# Editing a minibinder against inorganic pyrophosphatase

The target is inorganic pyrophosphatase: MRSTTVLHPWHGASYGKNAPQRVNALIEISQGSRTKYEIDKTTGLLKLDRVVYSSFHYPVNYGFIPQTLGLDGDPLDILVLCSQSIQPLCLVEATVIGNMQMIDSGEEDDKIIAVATKDPSVNHITSIEHLPPHFINELKNYFEQYKVLENKEVRIEDFQSKEIAFNVISDSIKLYQEKFAS

The starting binder is: MSPEERFLERIARAVKRVRKDGSKAFVEYQYRRAKRFADKNFSPEEAEAKMRLFRAAIEEAEEERRRRQ

Modelled complex:
Amino acid sequence: MRSTTVLHPWHGASYGKNAPQRVNALIEISQGSRTKYEIDKTTGLLKLDRVVYSSFHYPVNYGFIPQTLGLDGDPLDILVLCSQSIQPLCLVEATVIGNMQMIDSGEEDDKIIAVATKDPSVNHITSIEHLPPHFINELKNYFEQYKVLENKEVRIEDFQSKEIAFNVISDSIKLYQEKFAS
Amino acid sequence: MSPEERFLERIARAVKRVRKDGSKAFVEYQYRRAKRFADKNFSPEEAEAKMRLFRAAIEEAEEERRRRQ
Repeated sequence: MRSTTVLHPWHGASYGKNAPQRVNALIEISQGSRTKYEIDKTTGLLKLDRVVYSSFHYPVNYGFIPQTLGLDGDPLDILVLCSQSIQPLCLVEATVIGNMQMIDSGEEDDKIIAVATKDPSVNHITSIEHLPPHFINELKNYFEQYKVLENKEVRIEDFQSKEIAFNVISDSIKLYQEKFAS
Repeated sequence: MSPEERFLERIARAVKRVRKDGSKAFVEYQYRRAKRFADKNFSPEEAEAKMRLFRAAIEEAEEERRRRQ
């Protein structure tokens, strides 16, 4: 019988050959969802972490960039703007436009902001400065508030340019390679 | 929170992780982040002083971790 290896989304999918300007995003949570899914680090399966307590729905498709490692020991997170909700486990090419820097329970937790490269409704957007201020305020409000009933503090430090986001992605790739590649 | 306080908070976070399992890539990443913050929020002279403080704290954490091994 031939051996079959299940692809681990974090270790087995690529961050994309055009990184850091365009990256692959592995979606975990669809825009509009109250269900917080995450990839289980050990098994690679999509796991329900929790249902978010309030009427707060994810304002954007949420996932991670494969083969990256953040300062908090998790893969680098990415927010993917798209006119559509994107199904969990979908691999999406995303054009990077910025970074949301946050502190989550005392730990640094960057979230890359990107647009779905193949969605003509958004792929003209090249900079976080082009996003409506209301949308930026929605992101800030969501992430600062969605853990309040869990008594956990989240603080959004800054919204940063795509040039800074490129450096964050590059550093996260290097950190992953140092830890996991031999 | 003031830029001074935020920089000290950044030192504390980086030191905590370096004491645990920091690597060369992790330290380099933290230096770049700290430098970006310092350059944005302080004069050039103050930024350099802040970065000297950051380096000293990280080096001490690295030495402490080596002694435990």

All structures and binding outcomes here are computed, and none has been checked by experiment.

## Helix 2 and the target's acidic strand

The first mutant combines p.Met1Ile, p.Tyr29Arg, p.Gln30Arg and p.Arg33Gln. Binder Met1 grazes target Arg155, while the other three, in helix 2, rest against target Leu71. Arg33 also forms salt bridges with target Glu108 and Asp110.

This mutant is predicted to bind far more weakly. The new arginines take over those bridges, which suggests that charge pairing alone is not enough, though no edit can be singled out.

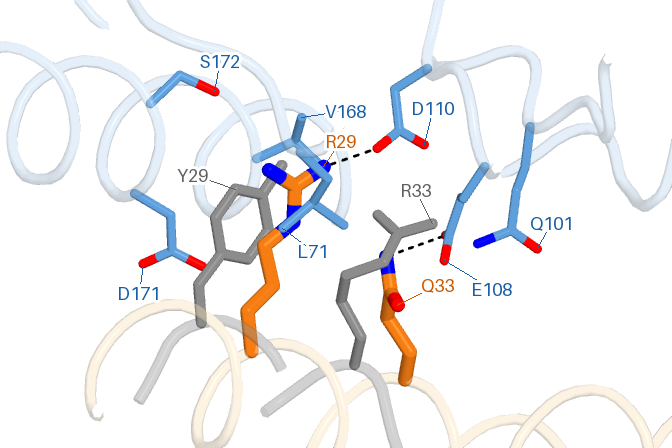
Edits p.Tyr29Arg and p.Arg33Gln near target Glu108 and Asp110, with old side chains gray, new ones orange and target residues blue. In every panel, a dashed line is a polar contact in that particular model; some don't hold up in repeat predictions, and the text doesn't count them.

Next come p.Arg13Asp in helix 1 and p.Arg32Lys in helix 2, replacing arginines that pair with target Glu108 and Asp171, respectively. Predicted affinity is about unchanged. Lys32 keeps its bridge. Asp13 sits near like charges, a cost perhaps offset by new bridges from binder Arg10 and Lys16.

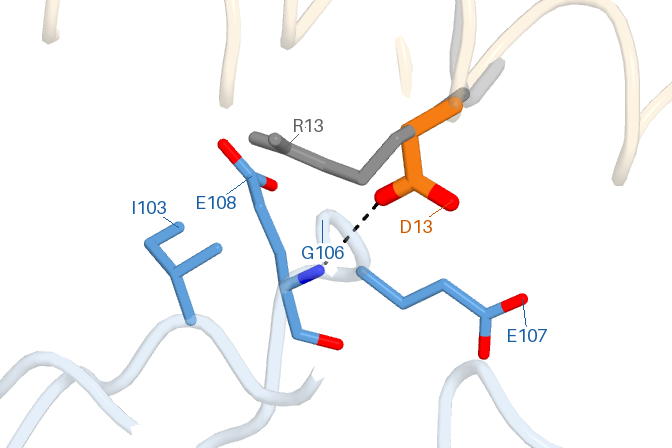
Edit p.Arg13Asp beside target Glu107 and Glu108.

Alone, p.Arg13Asn replaces the same arginine, which lies along target Glu107 and Glu108. The edit is expected to reduce affinity. Asn13 hydrogen-bonds to the backbone of target Gly106, but this time no new bridge appears to make up for the lost one, a plausible cause.

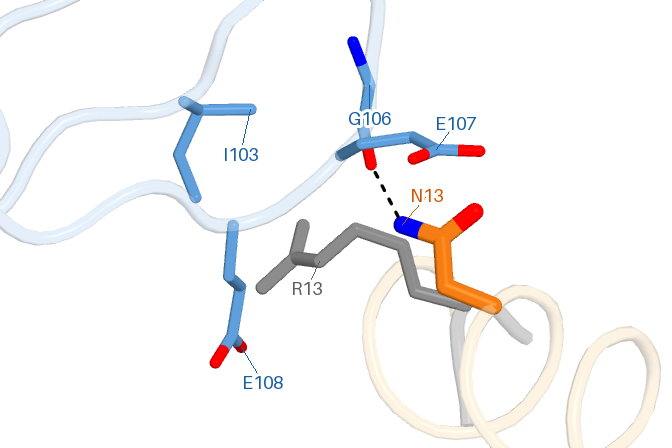
Edit p.Arg13Asn near target Gly106 and Glu108.

## The connecting loop and the target's helix

With p.Ser23Tyr and p.Arg36Trp, the edits fall on a loop serine that hydrogen-bonds to target Glu178 and a helix 2 arginine touching target Ile164. Much weaker binding is predicted. Trp36 spreads over target Ile164, Asn167 and Val168, but Tyr23 finds no steady partner, and the backbone of binder Ala25 also lets go of Glu178. Losing this anchor may explain the result.

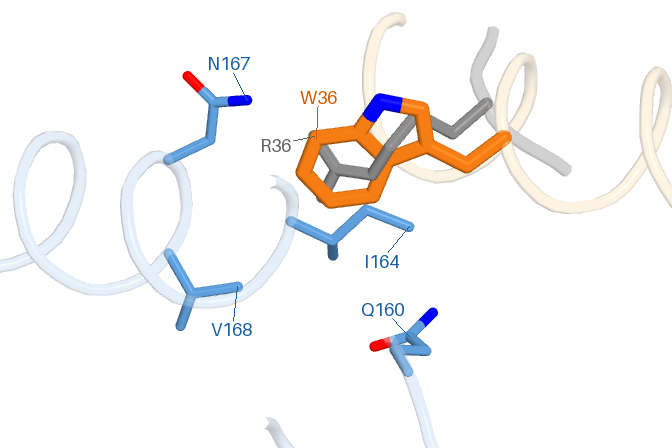
Edit p.Arg36Trp beside target Ile164, Asn167 and Val168.

## Both helices around target Glu108 and Leu71

In helix 1, p.Arg10Asn replaces an arginine bridged to target Glu108. This is expected to enhance affinity, and the mutant becomes the current lead. Asn10 makes no lasting contact, while binder Arg33 shifts from target Leu71 to Gln101. The contacts offer no clear explanation, though less crowding of positive charges might help.

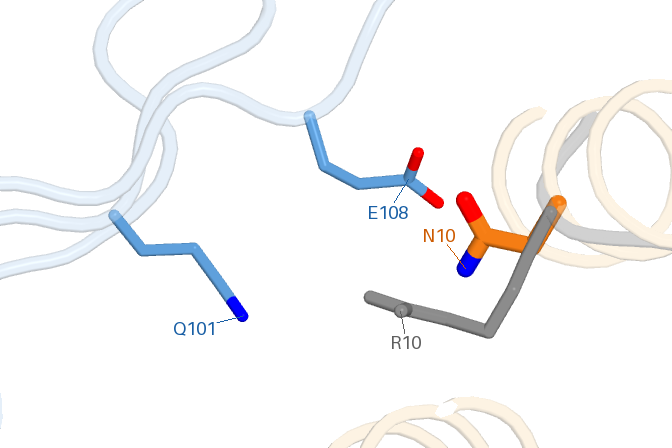
Edit p.Arg10Asn near target Gln101 and Glu108.

The next mutant pairs p.Arg17Lys with p.Arg36Trp. Arg17, in helix 1, hydrogen-bonds to the backbone of target Leu71, and Arg36 leans on target Ile164.

The pair is predicted to bind more tightly, and both edits are kept. Lys17 retains the backbone bond and adds bridges to target Glu107 and Glu108, while Trp36 again covers the largely nonpolar patch on the target's helix. Either could contribute, and the earlier loss now points more toward Tyr23.

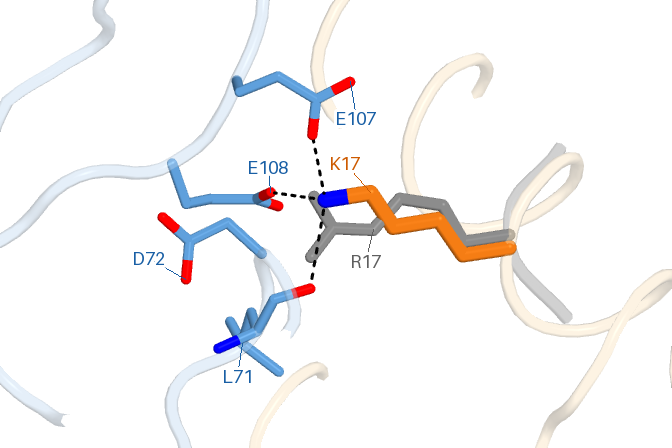
Edit p.Arg17Lys near target Leu71, Glu107 and Glu108.

Now p.Val15Ser, p.Ala25Leu, p.Phe26Glu and p.Tyr29Ile arrive together. Val15 has no regular target partner. Ala25 meets target Lys174, Leu175 and Glu178, Phe26 meets target Leu71 and Leu175, and Tyr29 meets target Leu71, Asp171 and Ser172.

Expected affinity stays level, so the current lead stands. Leu25 and Ile29 preserve much of the packing, and Ile29 reaches Leu175 as Glu26 leaves it, so the changes may balance.

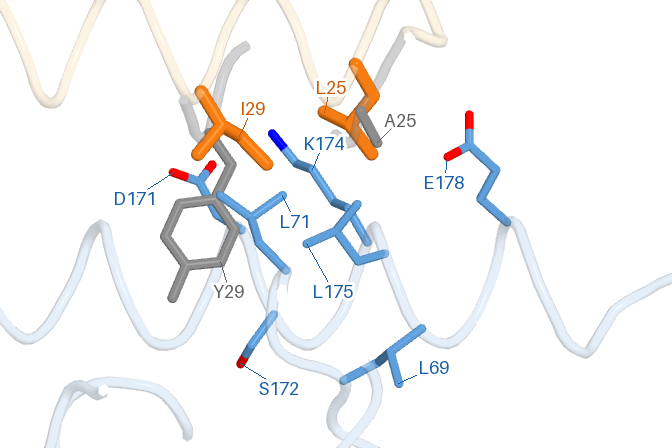
Edits p.Tyr29Ile and p.Ala25Leu near target Leu71, Asp171 and Leu175.

The edits p.Arg13Lys and p.Arg32Glu alter the arginines bridged to target Glu108 and Asp171. Together they are expected to reduce affinity sharply. The binder can no longer be placed reliably, so its contacts are unknown. Repulsion between Glu32 and target Asp171 is a reasonable suspect, but Lys13 may share the blame.

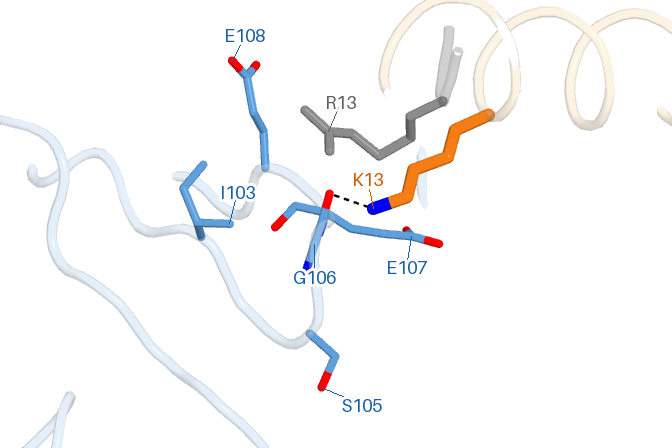
Edit p.Arg13Lys near target Glu107 and Glu108.

Back at binder position 10, p.Asn10Met replaces an asparagine that has no stable contact. Weaker binding is predicted. Met10 only brushes target Glu108, and binder Arg33 loses a hydrogen bond to the backbone of target Met102, so the cost may be indirect.

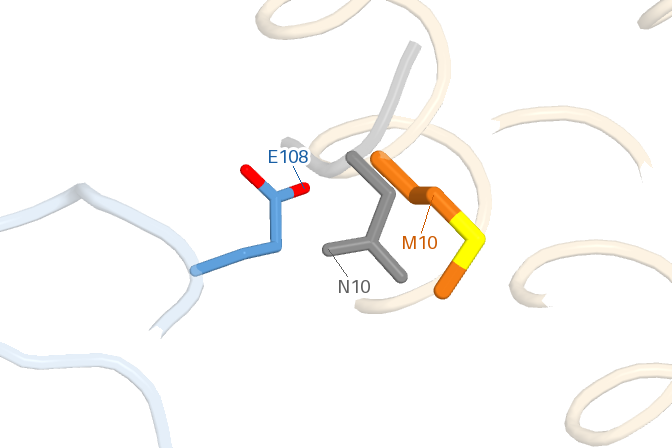
Edit p.Asn10Met beside target Glu108.

## The binding face of helix 2

In p.Glu28Asp with p.Arg33His, Glu28 starts out paired with target Lys174, while Arg33 engages target Asp110 and the Met102 backbone. The mutant is predicted to bind more weakly. Asp28 loses contact, and His33 hydrogen-bonds to target Gln101 and Asp110 without a salt bridge. Shorter reach and histidine's usual lack of charge may both matter.

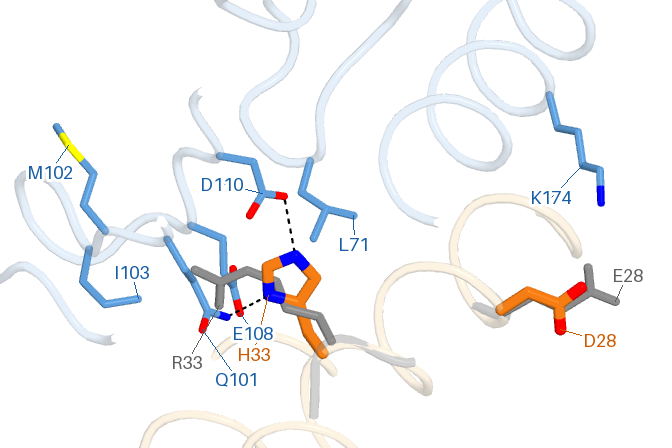
Edits p.Arg33His and p.Glu28Asp with target Gln101, Asp110 and Lys174.

The single edit p.Tyr29Val removes a ring that touches target Leu71 and Asp171, along with its hydroxyl's bond to target Ser172. Little change in affinity is expected, and the edit is not kept. Val29 still meets Leu71 and Asp171, suggesting that a compact nonpolar side chain suffices.

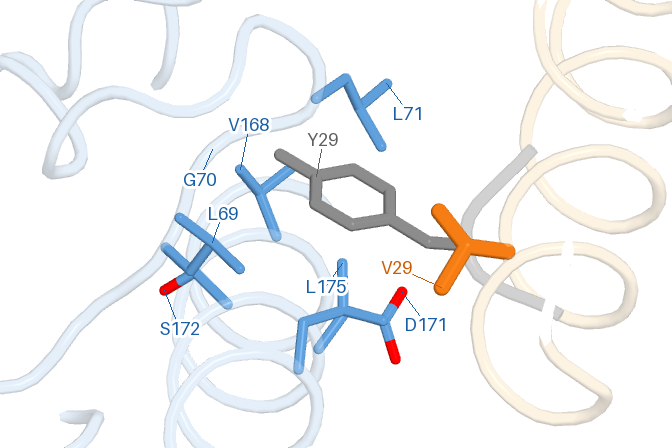
Edit p.Tyr29Val among target Leu71, Asp171 and Ser172.

At the start of the helix, p.Lys24Trp replaces a lysine that just skims target Glu178. The prediction is for reduced affinity. Trp24 bonds to Glu178 through its backbone, so the large ring apparently adds no useful packing. Why that should be harmful is unclear from the contacts.

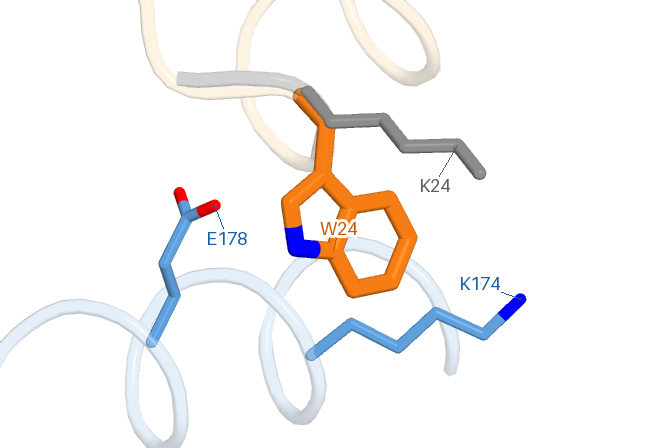
Edit p.Lys24Trp near target Lys174 and Glu178.

Further along, p.Arg32Tyr changes only the arginine paired with target Asp171. Binding is predicted to be far weaker, and no dependable bound arrangement emerges. Since the mutant with lysine here was tolerated and the one with glutamate was not, positive charge appears to be what this position needs.

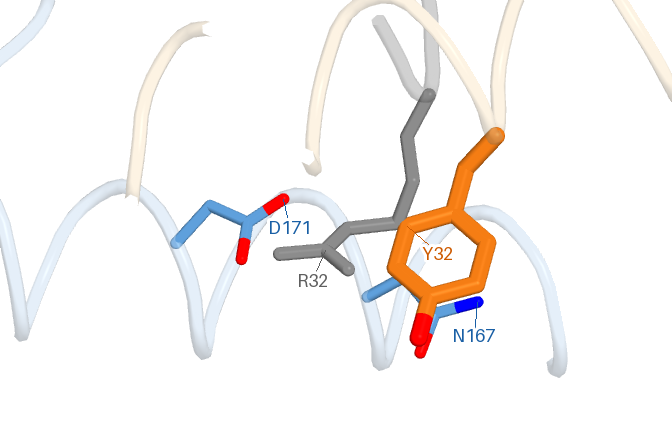
Edit p.Arg32Tyr beside target Asn167 and Asp171.

## Across the interface, from target Arg155 to Glu178

Another mutant carries p.Arg6Leu, p.Ala25Lys, p.Phe26Lys and p.Glu28Gln. Arg6, in helix 1, pairs with target Glu157 and Glu28 with target Lys174, while Ala25 and Phe26 lie against target Leu175.

The set is expected to reduce affinity greatly, and the modelled complex is unreliable. Removing salt bridges and putting lysines beside a nonpolar residue could each be responsible.

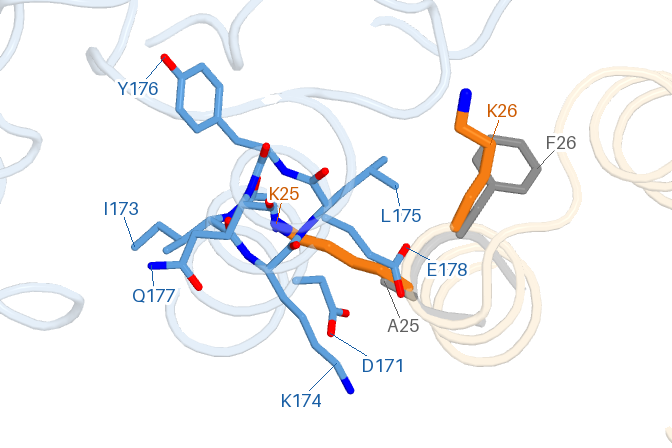
Edits p.Ala25Lys and p.Phe26Lys, laid onto the earlier design's pose, near target Lys174 and Leu175.

Next are p.Met1Thr, p.Lys17Pro, p.Phe26Leu and p.Arg33Gly. Met1 lightly contacts target Arg155, and Phe26 rests on target Leu71 and Leu175. Lys17 bridges to target Glu107 and Glu108, and Arg33 to target Asp110.

Far weaker binding is expected, with no trustworthy placement of the binder. Proline and glycine both tend to destabilize helices, and here they also remove charges facing the target's acids, making them the likelier causes.

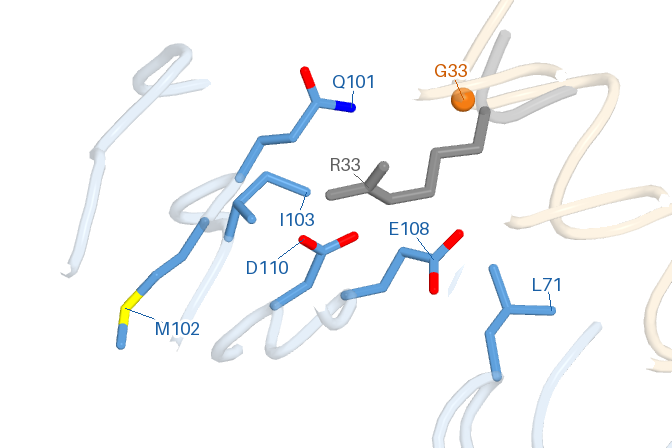
Edit p.Arg33Gly, laid onto the earlier design's pose, near target Glu108 and Asp110.

The edits p.Ala25Leu, p.Phe26Leu, p.Tyr29Val and p.Ala38Leu all lie in helix 2. Ala25 meets target Lys174, Leu175 and Glu178, Phe26 and Tyr29 both touch target Leu71, and Ala38 has no consistent target contact.

This mutant is predicted to bind more tightly and becomes the current lead. Leu25 keeps alanine's packing partners, Leu26 makes only glancing contact, Val29 rests on target Asp171, and Leu38 stays off the interface. Binder Arg33 regains target Leu71 and its bridge to Glu108, but that also happened with Val29 alone, without benefit. The leucines might improve fit or steady the fold, though none is isolated.

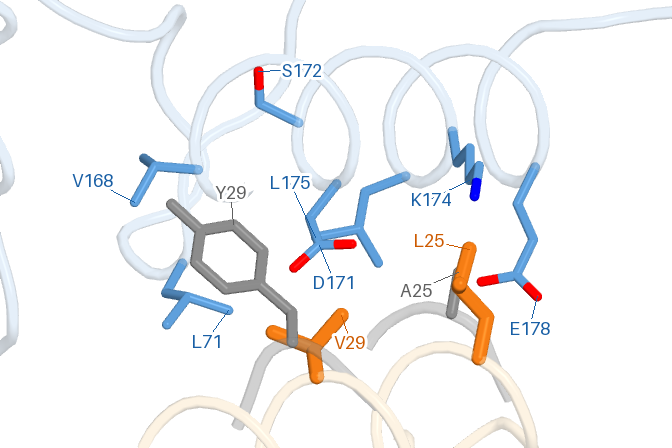
Edits p.Tyr29Val and p.Ala25Leu along target Asp171, Lys174, Leu175 and Glu178.

On this background, p.Val29Ala and p.Arg32Trp change two neighbors of target Asp171, one resting against it and one paired with its charge. A large drop in affinity is predicted. Ala29 hardly reaches Asp171. Trp32 hydrogen-bonds to it and covers target Ile164, Asn167 and Val168, which probably cannot replace the salt bridge.

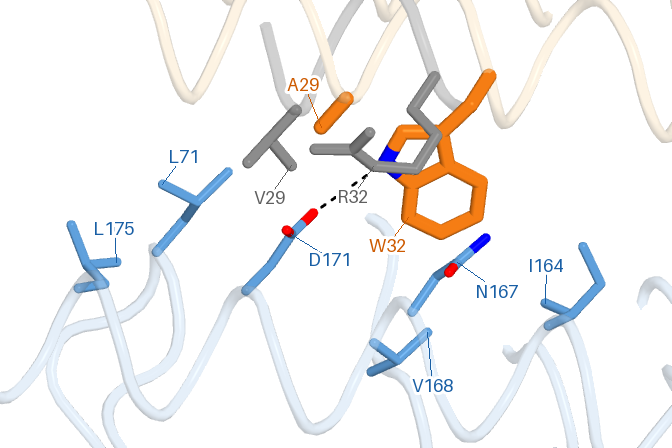
Edits p.Arg32Trp and p.Val29Ala near target Ile164, Asn167 and Asp171.

A further mutant joins p.Arg13Trp, p.Gln30Ile, p.Arg33Lys and p.Trp36Phe. Arg13 contacts target Gly106 and Glu108, Gln30 grazes target Leu71, Arg33 bridges to target Glu108 and Asp110, and Trp36 spans target Ile164, Asn167 and Val168.

It is predicted to bind much more weakly. Lys33 keeps the bridges, Trp13 settles against target Leu71, Glu107 and Glu108, and Ile30 has no steady partner. Phe36 holds only Ile164, and that smaller footprint may be part of the cause.

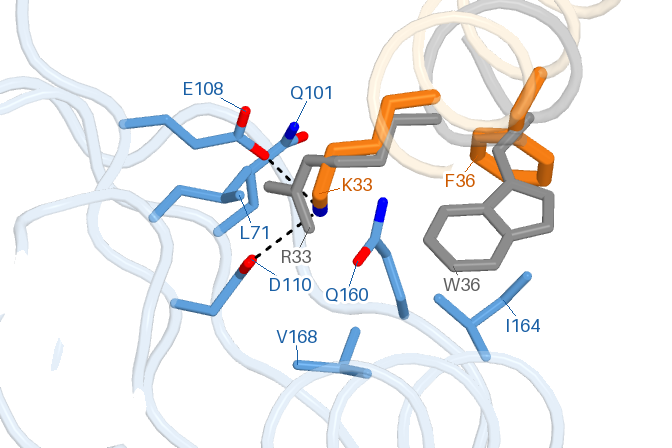
Edits p.Arg33Lys and p.Trp36Phe with target Glu108, Asp110 and Ile164.

## The whole interface

The best design carries p.Arg10Asn, p.Arg17Lys, p.Ala25Leu, p.Phe26Leu, p.Tyr29Val, p.Arg36Trp and p.Ala38Leu, and is predicted to bind far more tightly than the starting binder.

Its sequence is: MSPEERFLENIARAVKKVRKDGSKLLVEVQYRRAKWFLDKNFSPEEAEAKMRLFRAAIEEAEEERRRRQ

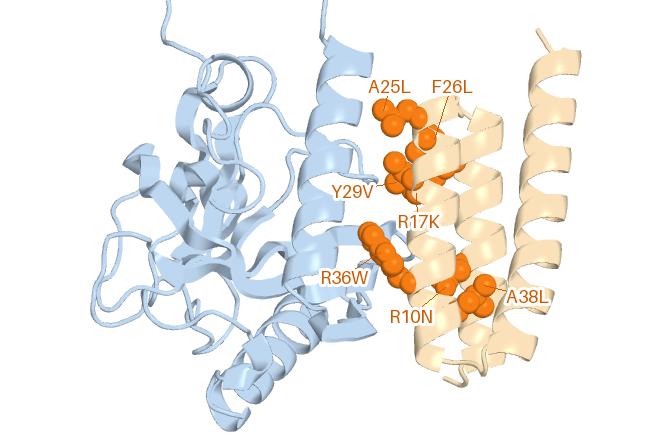
The final complex, with the target pale blue, the binder pale orange and side chains that differ from the start as orange spheres.

The predictions favor well-placed positive charges against this acidic surface. The clearest case is binder position 32, where arginine or lysine pairs with target Asp171. Arg33 serves target Glu108 and Asp110, Lys17 serves target Glu107, and Arg13 lies along target Glu108. Binder Arg6, Glu9 and Lys40 add bridges to target Glu157, Arg155 and Asp158, respectively, though none was edited alone. More charge is not always favored: at position 10, asparagine outranks arginine, as well as methionine.

Along the target's helix, the favored combination is a broad Trp36, a compact Val29, a nonpolar Leu25 and a small Ser23 that hydrogen-bonds to target Glu178. The predictions argue against removing the positive charge at binder positions 32 or 33 and against bulky rings at 23 or 24. Less directly, they also discourage proline or glycine within the contacting helices.